The binder covers a mostly helical surface of its target, a hemerythrin-like domain-containing protein from Gammaproteobacteria. This surface mixes hydrophobic, polar and charged side chains and extends to the end of the target's chain.

The target's sequence is: MKMQWTDEYEIGIGVIDGQHQRIVEYINRIDDFEQSGDQEAMNDVLASLVDYTLSHFAFEEALMEDVGYQELAEHKLTHDSFRRQIERLKARHDQGEKVAVELSEMLLTWLLKHIMTDDQSYAPQVRKQLLTTPMQEQKNWVRRATERFFS

The starting design, a three-helix minibinder of 66 residues, is: NALRRSSFSEDEIREFFRELLARFVAKLRRKLGDGDEDEREFRFRVKLFREFMEPLMEWFLAQAQQ

Folding the sequences together gives this model.
Amino acid sequence: MKMQWTDEYEIGIGVIDGQHQRIVEYINRIDDFEQSGDQEAMNDVLASLVDYTLSHFAFEEALMEDVGYQELAEHKLTHDSFRRQIERLKARHDQGEKVAVELSEMLLTWLLKHIMTDDQSYAPQVRKQLLTTPMQEQKNWVRRATERFFS
Amino acid sequence: NALRRSSFSEDEIREFFRELLARFVAKLRRKLGDGDEDEREFRFRVKLFREFMEPLMEWFLAQAQQ
Repeated sequence: MKMQWTDEYEIGIGVIDGQHQRIVEYINRIDDFEQSGDQEAMNDVLASLVDYTLSHFAFEEALMEDVGYQELAEHKLTHDSFRRQIERLKARHDQGEKVAVELSEMLLTWLLKHIMTDDQSYAPQVRKQLLTTPMQEQKNWVRRATERFFS
Repeated sequence: NALRRSSFSEDEIREFFRELLARFVAKLRRKLGDGDEDEREFRFRVKLFREFMEPLMEWFLAQAQQ
């Protein structure tokens, strides 16, 4: 089932909104490849979806940390809970189960709720901080996010 | 705002992201072997890293031009 991205899911931080849109694009491609039966393409897009989603979580956490968002620990718990679900699905995939549709449906449902609740909570503080944060400090956010994901 | 604009040129921002990619490439090469499957995995991972980084770079470039 394809999801159409609309402005109602935007939190007003362009880089984050773009990352959310890319995750939805990967989810939609899983639906396309399920219909075509191309398992190699399905495995590739599944790997992309997982890696991009984990990178996105790490980037959000780095942003929240750098702006001193008071509820970062609670926000991380929602990410950690979903990370564990991803790990369980990856283990089943490694054992030969077809999990791509299950993961994409689970992720889409979770993501839309997460955006409209948890991400909206941090957005005002990050938007305010962007206008006053030196570029060097912003580079630190990016460096930390990339190192966490690819470590 | 003028201080931030004068401190970071478009070239400096592009160099920063080039440096991030170079470090990721070096780390990935140390992790992977040198077989055909490893080279395919390397190209896939580099492509994915770029797809994550390009929106970030464009965001930085937009800030520097304001």

Every structure and change in binding described here is computed, not measured. Each trial makes one or more swaps in the current lead, the best design so far, and is compared with it.

Asn1, at the tip of the binder's chain, has no steady contact with the target. Does N1S help or hurt predicted binding? Neither. Serine makes no lasting contact either, so the interface probably has little to notice. The starting design remains the current lead.

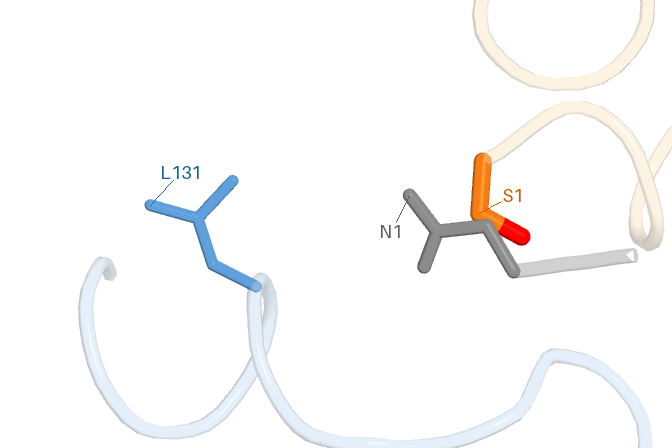
N1S near target Leu131, with the old side chain gray, the new one orange and the target's residues blue. Only one of the repeated predictions is pictured each time, with dashes for its possible hydrogen bonds; the discussion ignores those that don't recur across predictions.

Binder Arg4, in the first helix, has no steady target contact, while Leu56, in the third, rests on target Val15, Phe59 and Val142. Is predicted binding diminished in the R4W+L56K variant? Yes, greatly, and the binder can no longer be placed reliably. Burying a charged lysine among hydrophobic side chains is the likely problem, though the two swaps cannot be separated. Neither is kept.

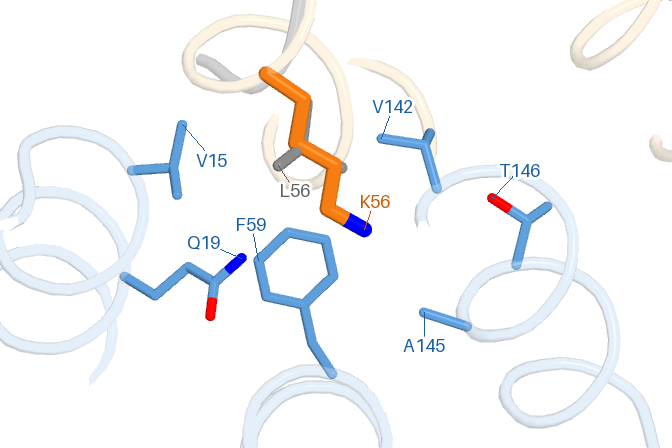
L56K with target Val15, Phe59 and Val142.

Binder Arg23, in the second helix, sits near the like charge of target Arg143, and Gln63, in the third, hydrogen-bonds to target Gln138. Can R23A+Q63L out-bind the current lead in the prediction? No, it ties, and is set aside. Alanine loses contact, and leucine only grazes Gln138. Perhaps neither interaction matters much, or relief from repulsion offsets the lost bond.

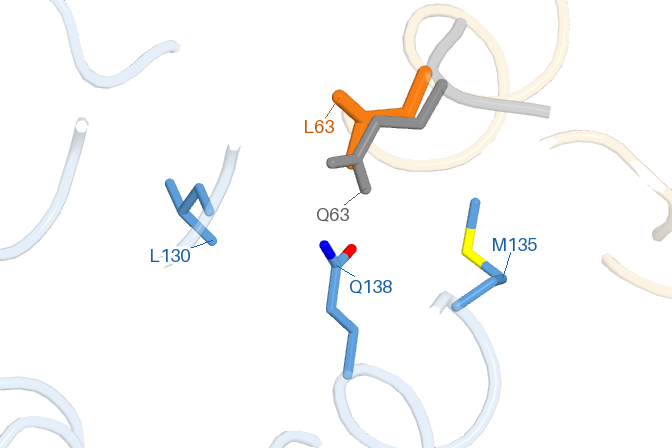
Q63L with target Leu130, Met135 and Gln138.

Binder Leu56 lies against target Val15, Phe59 and Val142. Is L56N alone a good or bad idea for binding? A bad idea: predicted binding drops, and the binder's placement becomes uncertain. Asparagine is close to leucine in size, but its polar amide probably finds no partner in this hydrophobic patch. Leucine stays.

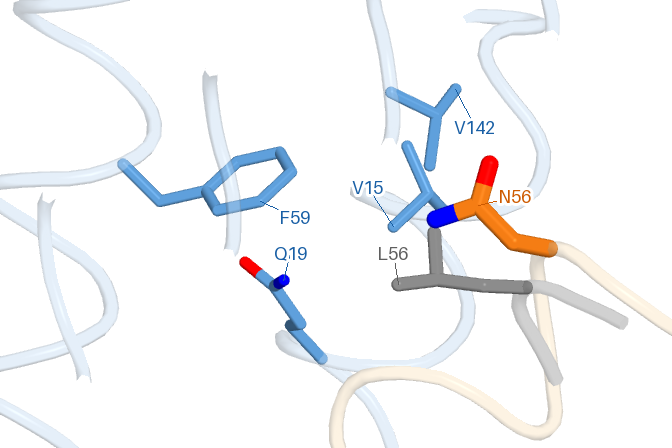
L56N with target Val15, Gln19, Phe59 and Val142.

Binder Phe8, in a loop, touches target Met135, Gln136 and Lys139, and Phe44, in the third helix, touches target Ala47 and Ser48. After F8L+F44H, does predicted binding go down? No, it goes up sharply, and this becomes the current lead. Leucine keeps the same partners, while histidine brushes target Asp44, Ala47 and Ser48. Elsewhere, binder Phe17 reaches target Val142, and binder Arg45 bonds to the backbone of target Phe149. Smaller side chains may let the binder settle better, but neither swap can take sole credit.

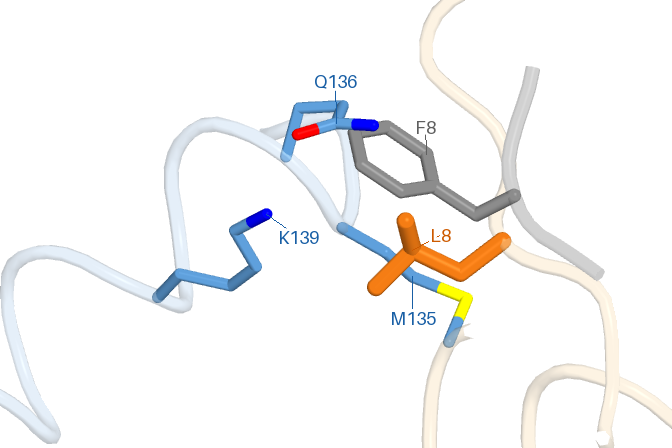
F8L with target Met135, Gln136 and Lys139.

Binder Arg45, in the third helix, now hydrogen-bonds to the backbone of target Phe149. Which is predicted to bind more tightly, the R45K variant or the current lead? Neither; they look equivalent, so arginine stays. Lysine lies against target Phe150 instead. Binder Arg23 and Lys27 gain bonds to target Glu147 while other packing is lost, so the changes may cancel.

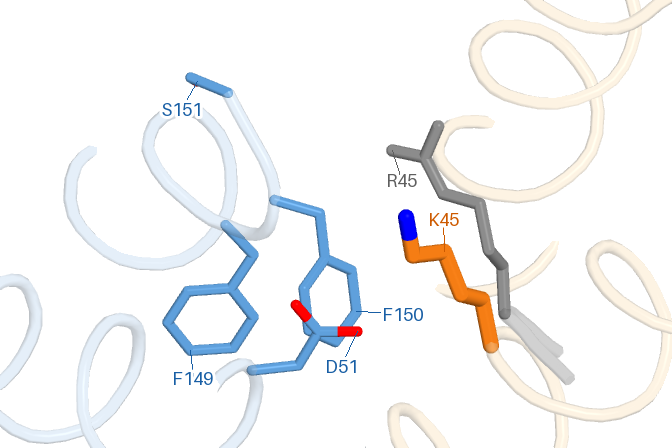
R45K with target Asp51, Phe149, Phe150 and Ser151.

With binder Arg45 still bonded to the target's Phe149 backbone, does R45H help or hurt predicted binding? Neither, and it is not kept. Histidine also rests on target Phe150, with the same shifts elsewhere as lysine. In this design, the position seems to need neither that bond nor a full positive charge.

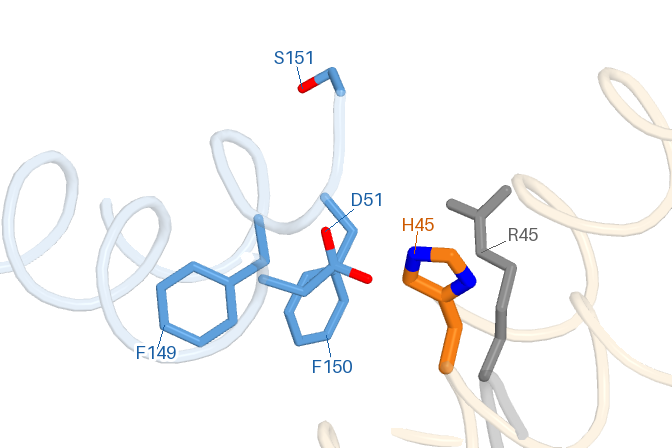
R45H with target Asp51, Phe149, Phe150 and Ser151.

Binder Leu8 touches target Met135, Gln136 and Lys139, and Lys31, in the second helix, hydrogen-bonds to the backbone of target Ser151. Is predicted binding diminished by L8F+K31A? Yes, severely, so both are dropped. Phenylalanine meets the same partners as leucine, but alanine makes no steady contact, and binder Arg45 and Leu48 let go of target Phe149. A looser hold on the target's tail, the bulkier loop residue, or both could be responsible.

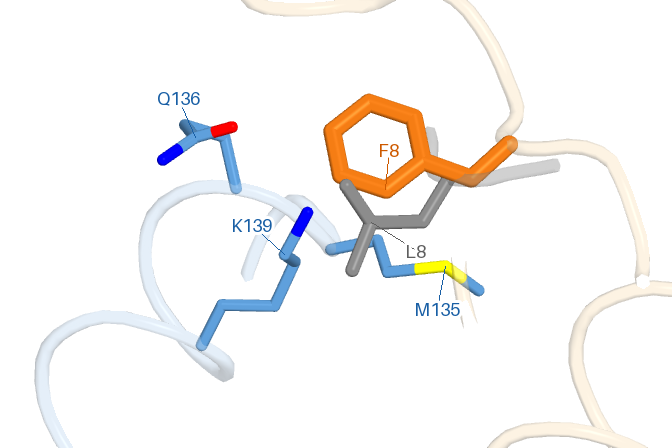
L8F with target Met135, Gln136 and Lys139.

Binder Leu56 still contacts target Val15, Phe59 and Val142. Can L56V out-bind the current lead in the prediction? Yes, it can, and it takes over. Valine keeps all three partners. Binder Arg45 gains a salt bridge to target Asp51, and binder Lys27 a bond to the backbone of target Glu147, though some packing elsewhere is lost. A shorter side chain that is still hydrophobic may seat the helix better.

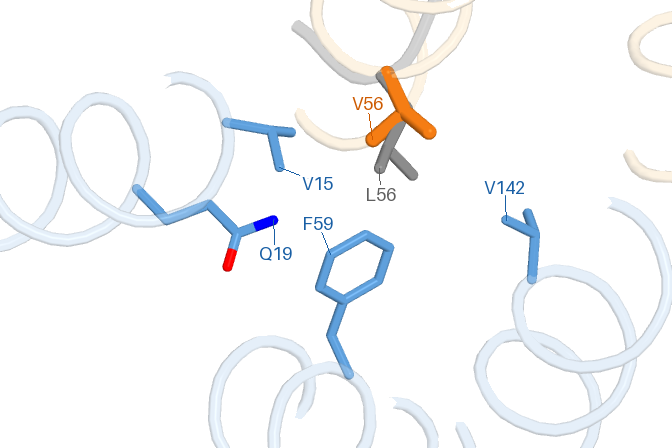
L56V with target Val15, Gln19, Phe59 and Val142.

Binder Phe52, in the third helix, is surrounded by target Gln19, Tyr52, Ser55, His56, Phe59 and Phe149. Is F52H a good or bad idea? A bad idea: predicted binding falls steeply, and phenylalanine stays. Histidine hydrogen-bonds to Gln19 and Ser55 but loses His56 and Phe149. The new bonds apparently cannot replace a hydrophobic ring in this largely aromatic pocket.

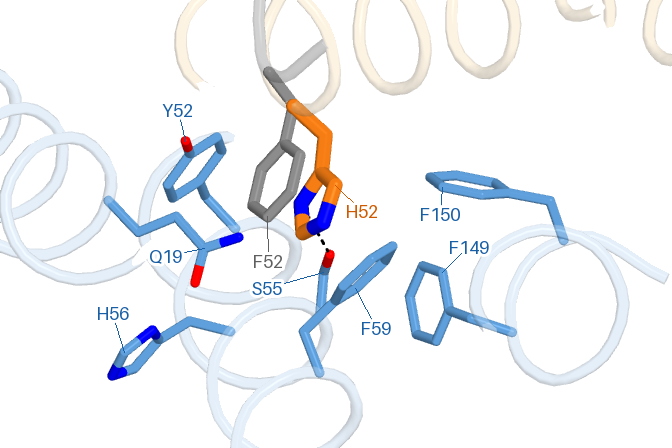
F52H with target Gln19, Tyr52, Ser55, His56, Phe59 and Phe149.

Binder Val56 sits against target Val15, Phe59 and Val142. After V56A, does predicted binding go down? Yes, it does, so valine stays. Alanine loses Phe59 and makes only glancing contact with the two valines. A lone methyl group probably underfills the patch.

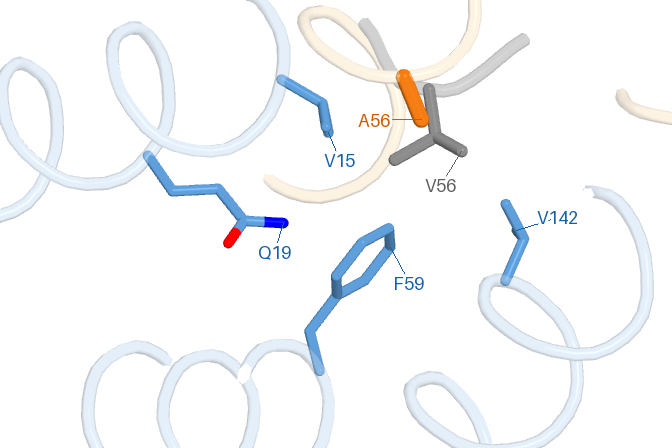
V56A with target Val15, Gln19, Phe59 and Val142.

Binder Glu19, in the second helix, forms a salt bridge with target Arg143, and Arg40, in the third, pairs with target Glu40 and Asp44. Which is predicted to bind more tightly, E19D+R40Y or the current lead? The current lead, by a wide margin. Aspartate keeps its salt bridge, but tyrosine offers only a hydrogen bond to Asp44, and binder Arg45 and Leu48 leave target Phe150. Losing a positive charge beside two acids is a plausible cause, although the shorter aspartate may contribute.

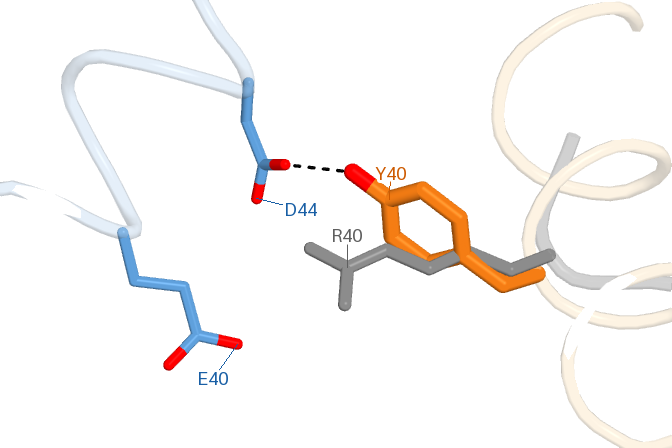
R40Y with target Glu40 and Asp44.

Binder Lys27, in the second helix, hydrogen-bonds to the backbone at target Glu147 and Phe149. Does K27I help or hurt predicted binding? It hurts, and lysine stays. Isoleucine leans on target Phe150 but cannot make those bonds, and binder Lys31 loses its own backbone bond to Phe150. The target's tail seems better held here by a long hydrogen-bond donor than by hydrophobic contact.

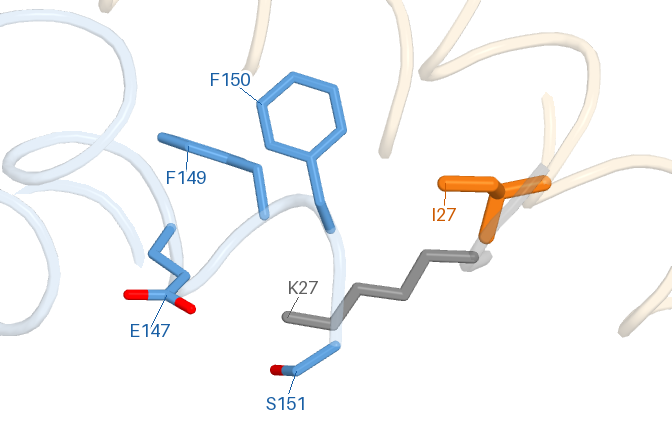
K27I with target Glu147, Phe149, Phe150 and Ser151.

Binder Leu20, in the second helix, rests on target Arg143, and Phe60, in the third, covers target Met135, Gln138, Lys139 and Val142. Is predicted binding diminished by L20I+F60L? Yes, greatly, and neither swap is kept. Isoleucine just grazes target Thr146, and leucine barely reaches Met135 and Gln138. Both stay hydrophobic yet lose packing, which suggests that shape and size matter, though their shares of the loss are unknown.

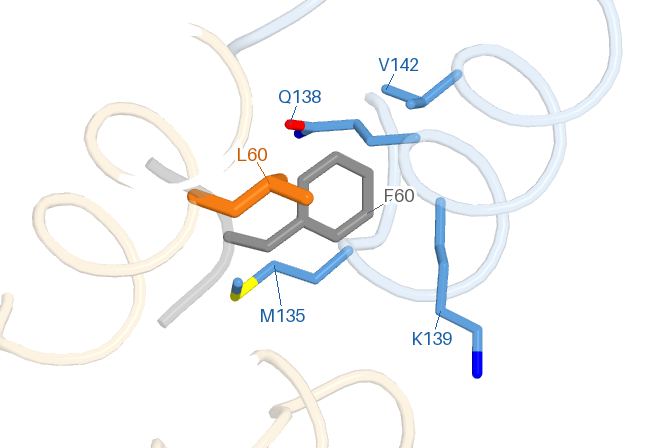
F60L with target Met135, Gln138, Lys139 and Val142.

In the current lead, which now carries Val56, binder Arg45 forms a salt bridge with target Asp51 and touches target Phe150. Can R45K out-bind this design in the prediction? Yes, it can, and it becomes the current lead. Lysine keeps both interactions, while binder Arg40 loses its salt bridge to target Glu40, so the contacts do not explain the gain. This swap made no difference earlier, a sign that its value depends on the surrounding design.

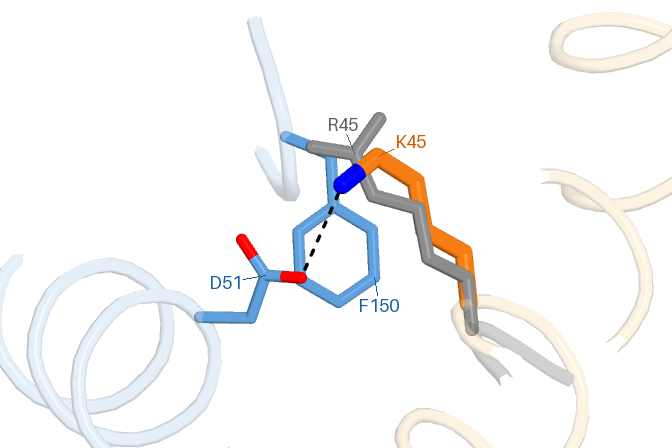
R45K with target Asp51 and Phe150.

With Lys45 in place, binder Phe52 still nestles among target Gln19, Tyr52, Ser55, His56, Phe59 and Phe149. Is F52H a good or bad idea here? A bad idea: predicted binding again drops sharply. Histidine bonds to Gln19 and Ser55 but packs only against Tyr52 and Ser55, and binder Lys27 loses both backbone bonds. The smaller, more polar ring seems a poor fit in either design, and phenylalanine stays.

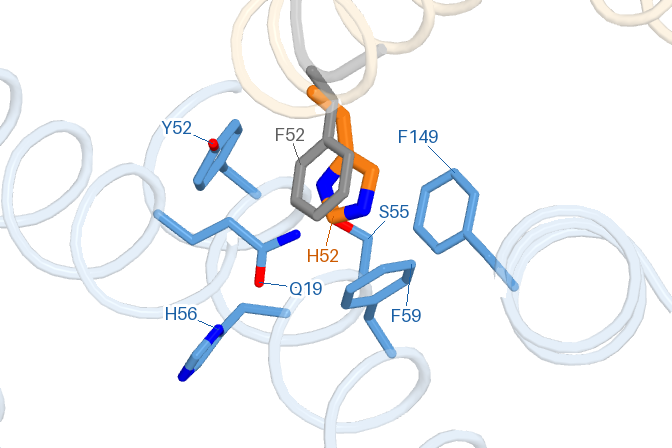
F52H with target Gln19, Tyr52, Ser55, His56, Phe59 and Phe149.

Binder Val56 now touches target Val15 and Phe59. After V56A in this design, does predicted binding go down? Yes, steeply this time, and valine is retained. Alanine reaches only Val15, and binder Lys27 and Met53 lose their hold on target Phe149. Underfilling the patch may shift the binder enough to disturb other contacts.

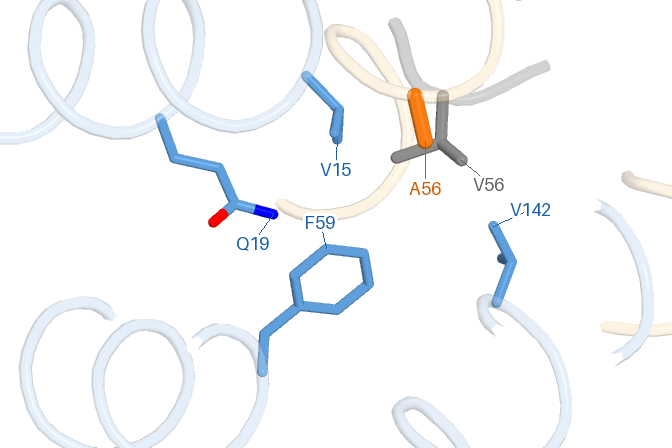
V56A with target Val15, Gln19, Phe59 and Val142.

Binder Phe52 occupies the pocket lined by target Gln19, Tyr52, Ser55, His56, Phe59 and Phe149. Which is predicted to bind more tightly, F52W or the current lead? The current lead, by far. Of those partners tryptophan keeps only Phe59, meeting target Ala145 and Phe150 instead. Its double ring is probably too large to sit where phenylalanine does.

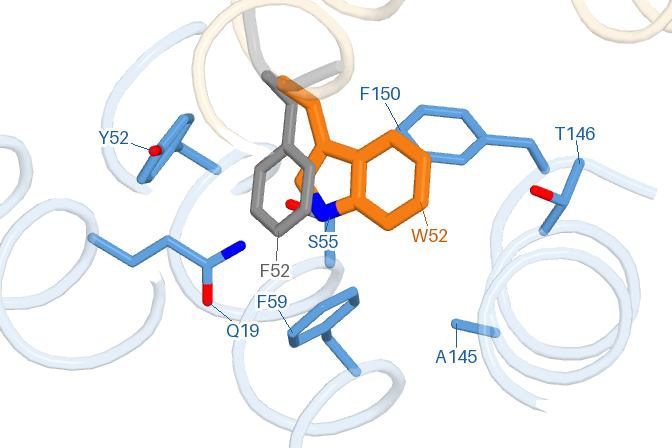
F52W with target Gln19, Tyr52, Ser55, Phe59, Ala145 and Phe150.

Binder Trp59, in the third helix, lies across target Val15, Leu130 and Trp141. Does W59D help or hurt predicted binding? It hurts badly, and tryptophan stays. Aspartate makes no steady contact, presumably because a short, charged side chain can neither reach nor suit this hydrophobic surface.

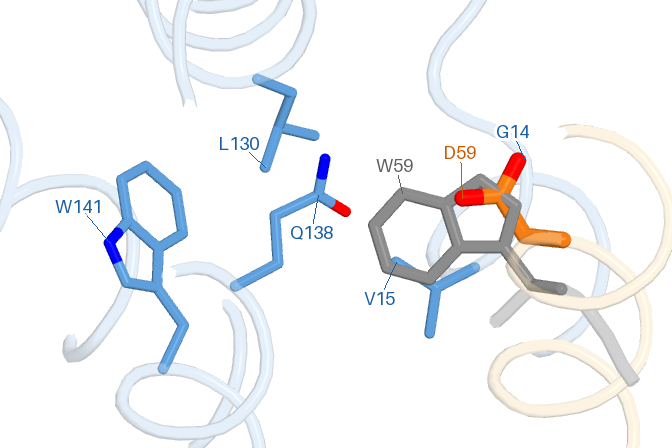
W59D with target Val15, Leu130 and Trp141.

The best design overall carries F8L+F44H+R45K+L56V. It is predicted to bind far better than the starting design, with a confidently modelled interface.

Its sequence is: NALRRSSLSEDEIREFFRELLARFVAKLRRKLGDGDEDEREFRHKVKLFREFMEPVMEWFLAQAQQ

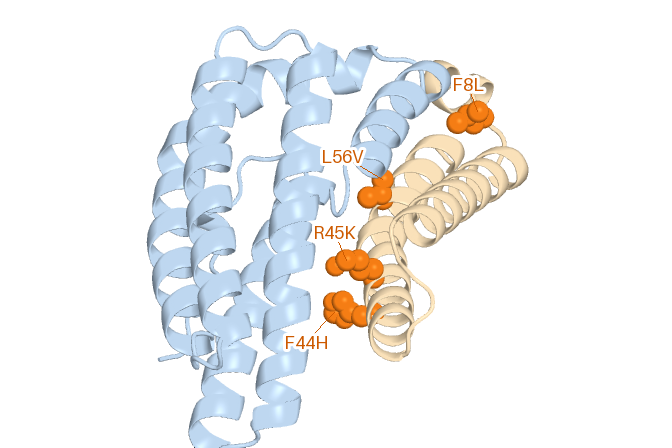
The whole final complex, with the target pale blue, the binder pale orange and the side chains that differ from the start as orange spheres.

Against this target, the predictions favor a well-fitted hydrophobic face on the binder's third helix. Position 52 does best with phenylalanine in the pocket around target Tyr52 and Phe59. Position 56 prefers a medium hydrophobic side chain, with valine ahead of leucine, and position 59 suits a large hydrophobic one such as tryptophan, against target Val15, Leu130 and Trp141.

Around that core, the predictions favor binder Lys27 bonding to the backbone near the target's tail, and Lys45 beside target Asp51 once Val56 is present. Binder Leu8 and His44 are favored together. Binder Glu19, Leu20, Lys31, Arg40 and Phe60 look worth keeping, though each was changed only alongside another residue. The predictions argue against polar or charged side chains in the hydrophobic core, alanine at 56, a larger ring at 52, and trading the backbone bonds of Lys27 for hydrophobic contact.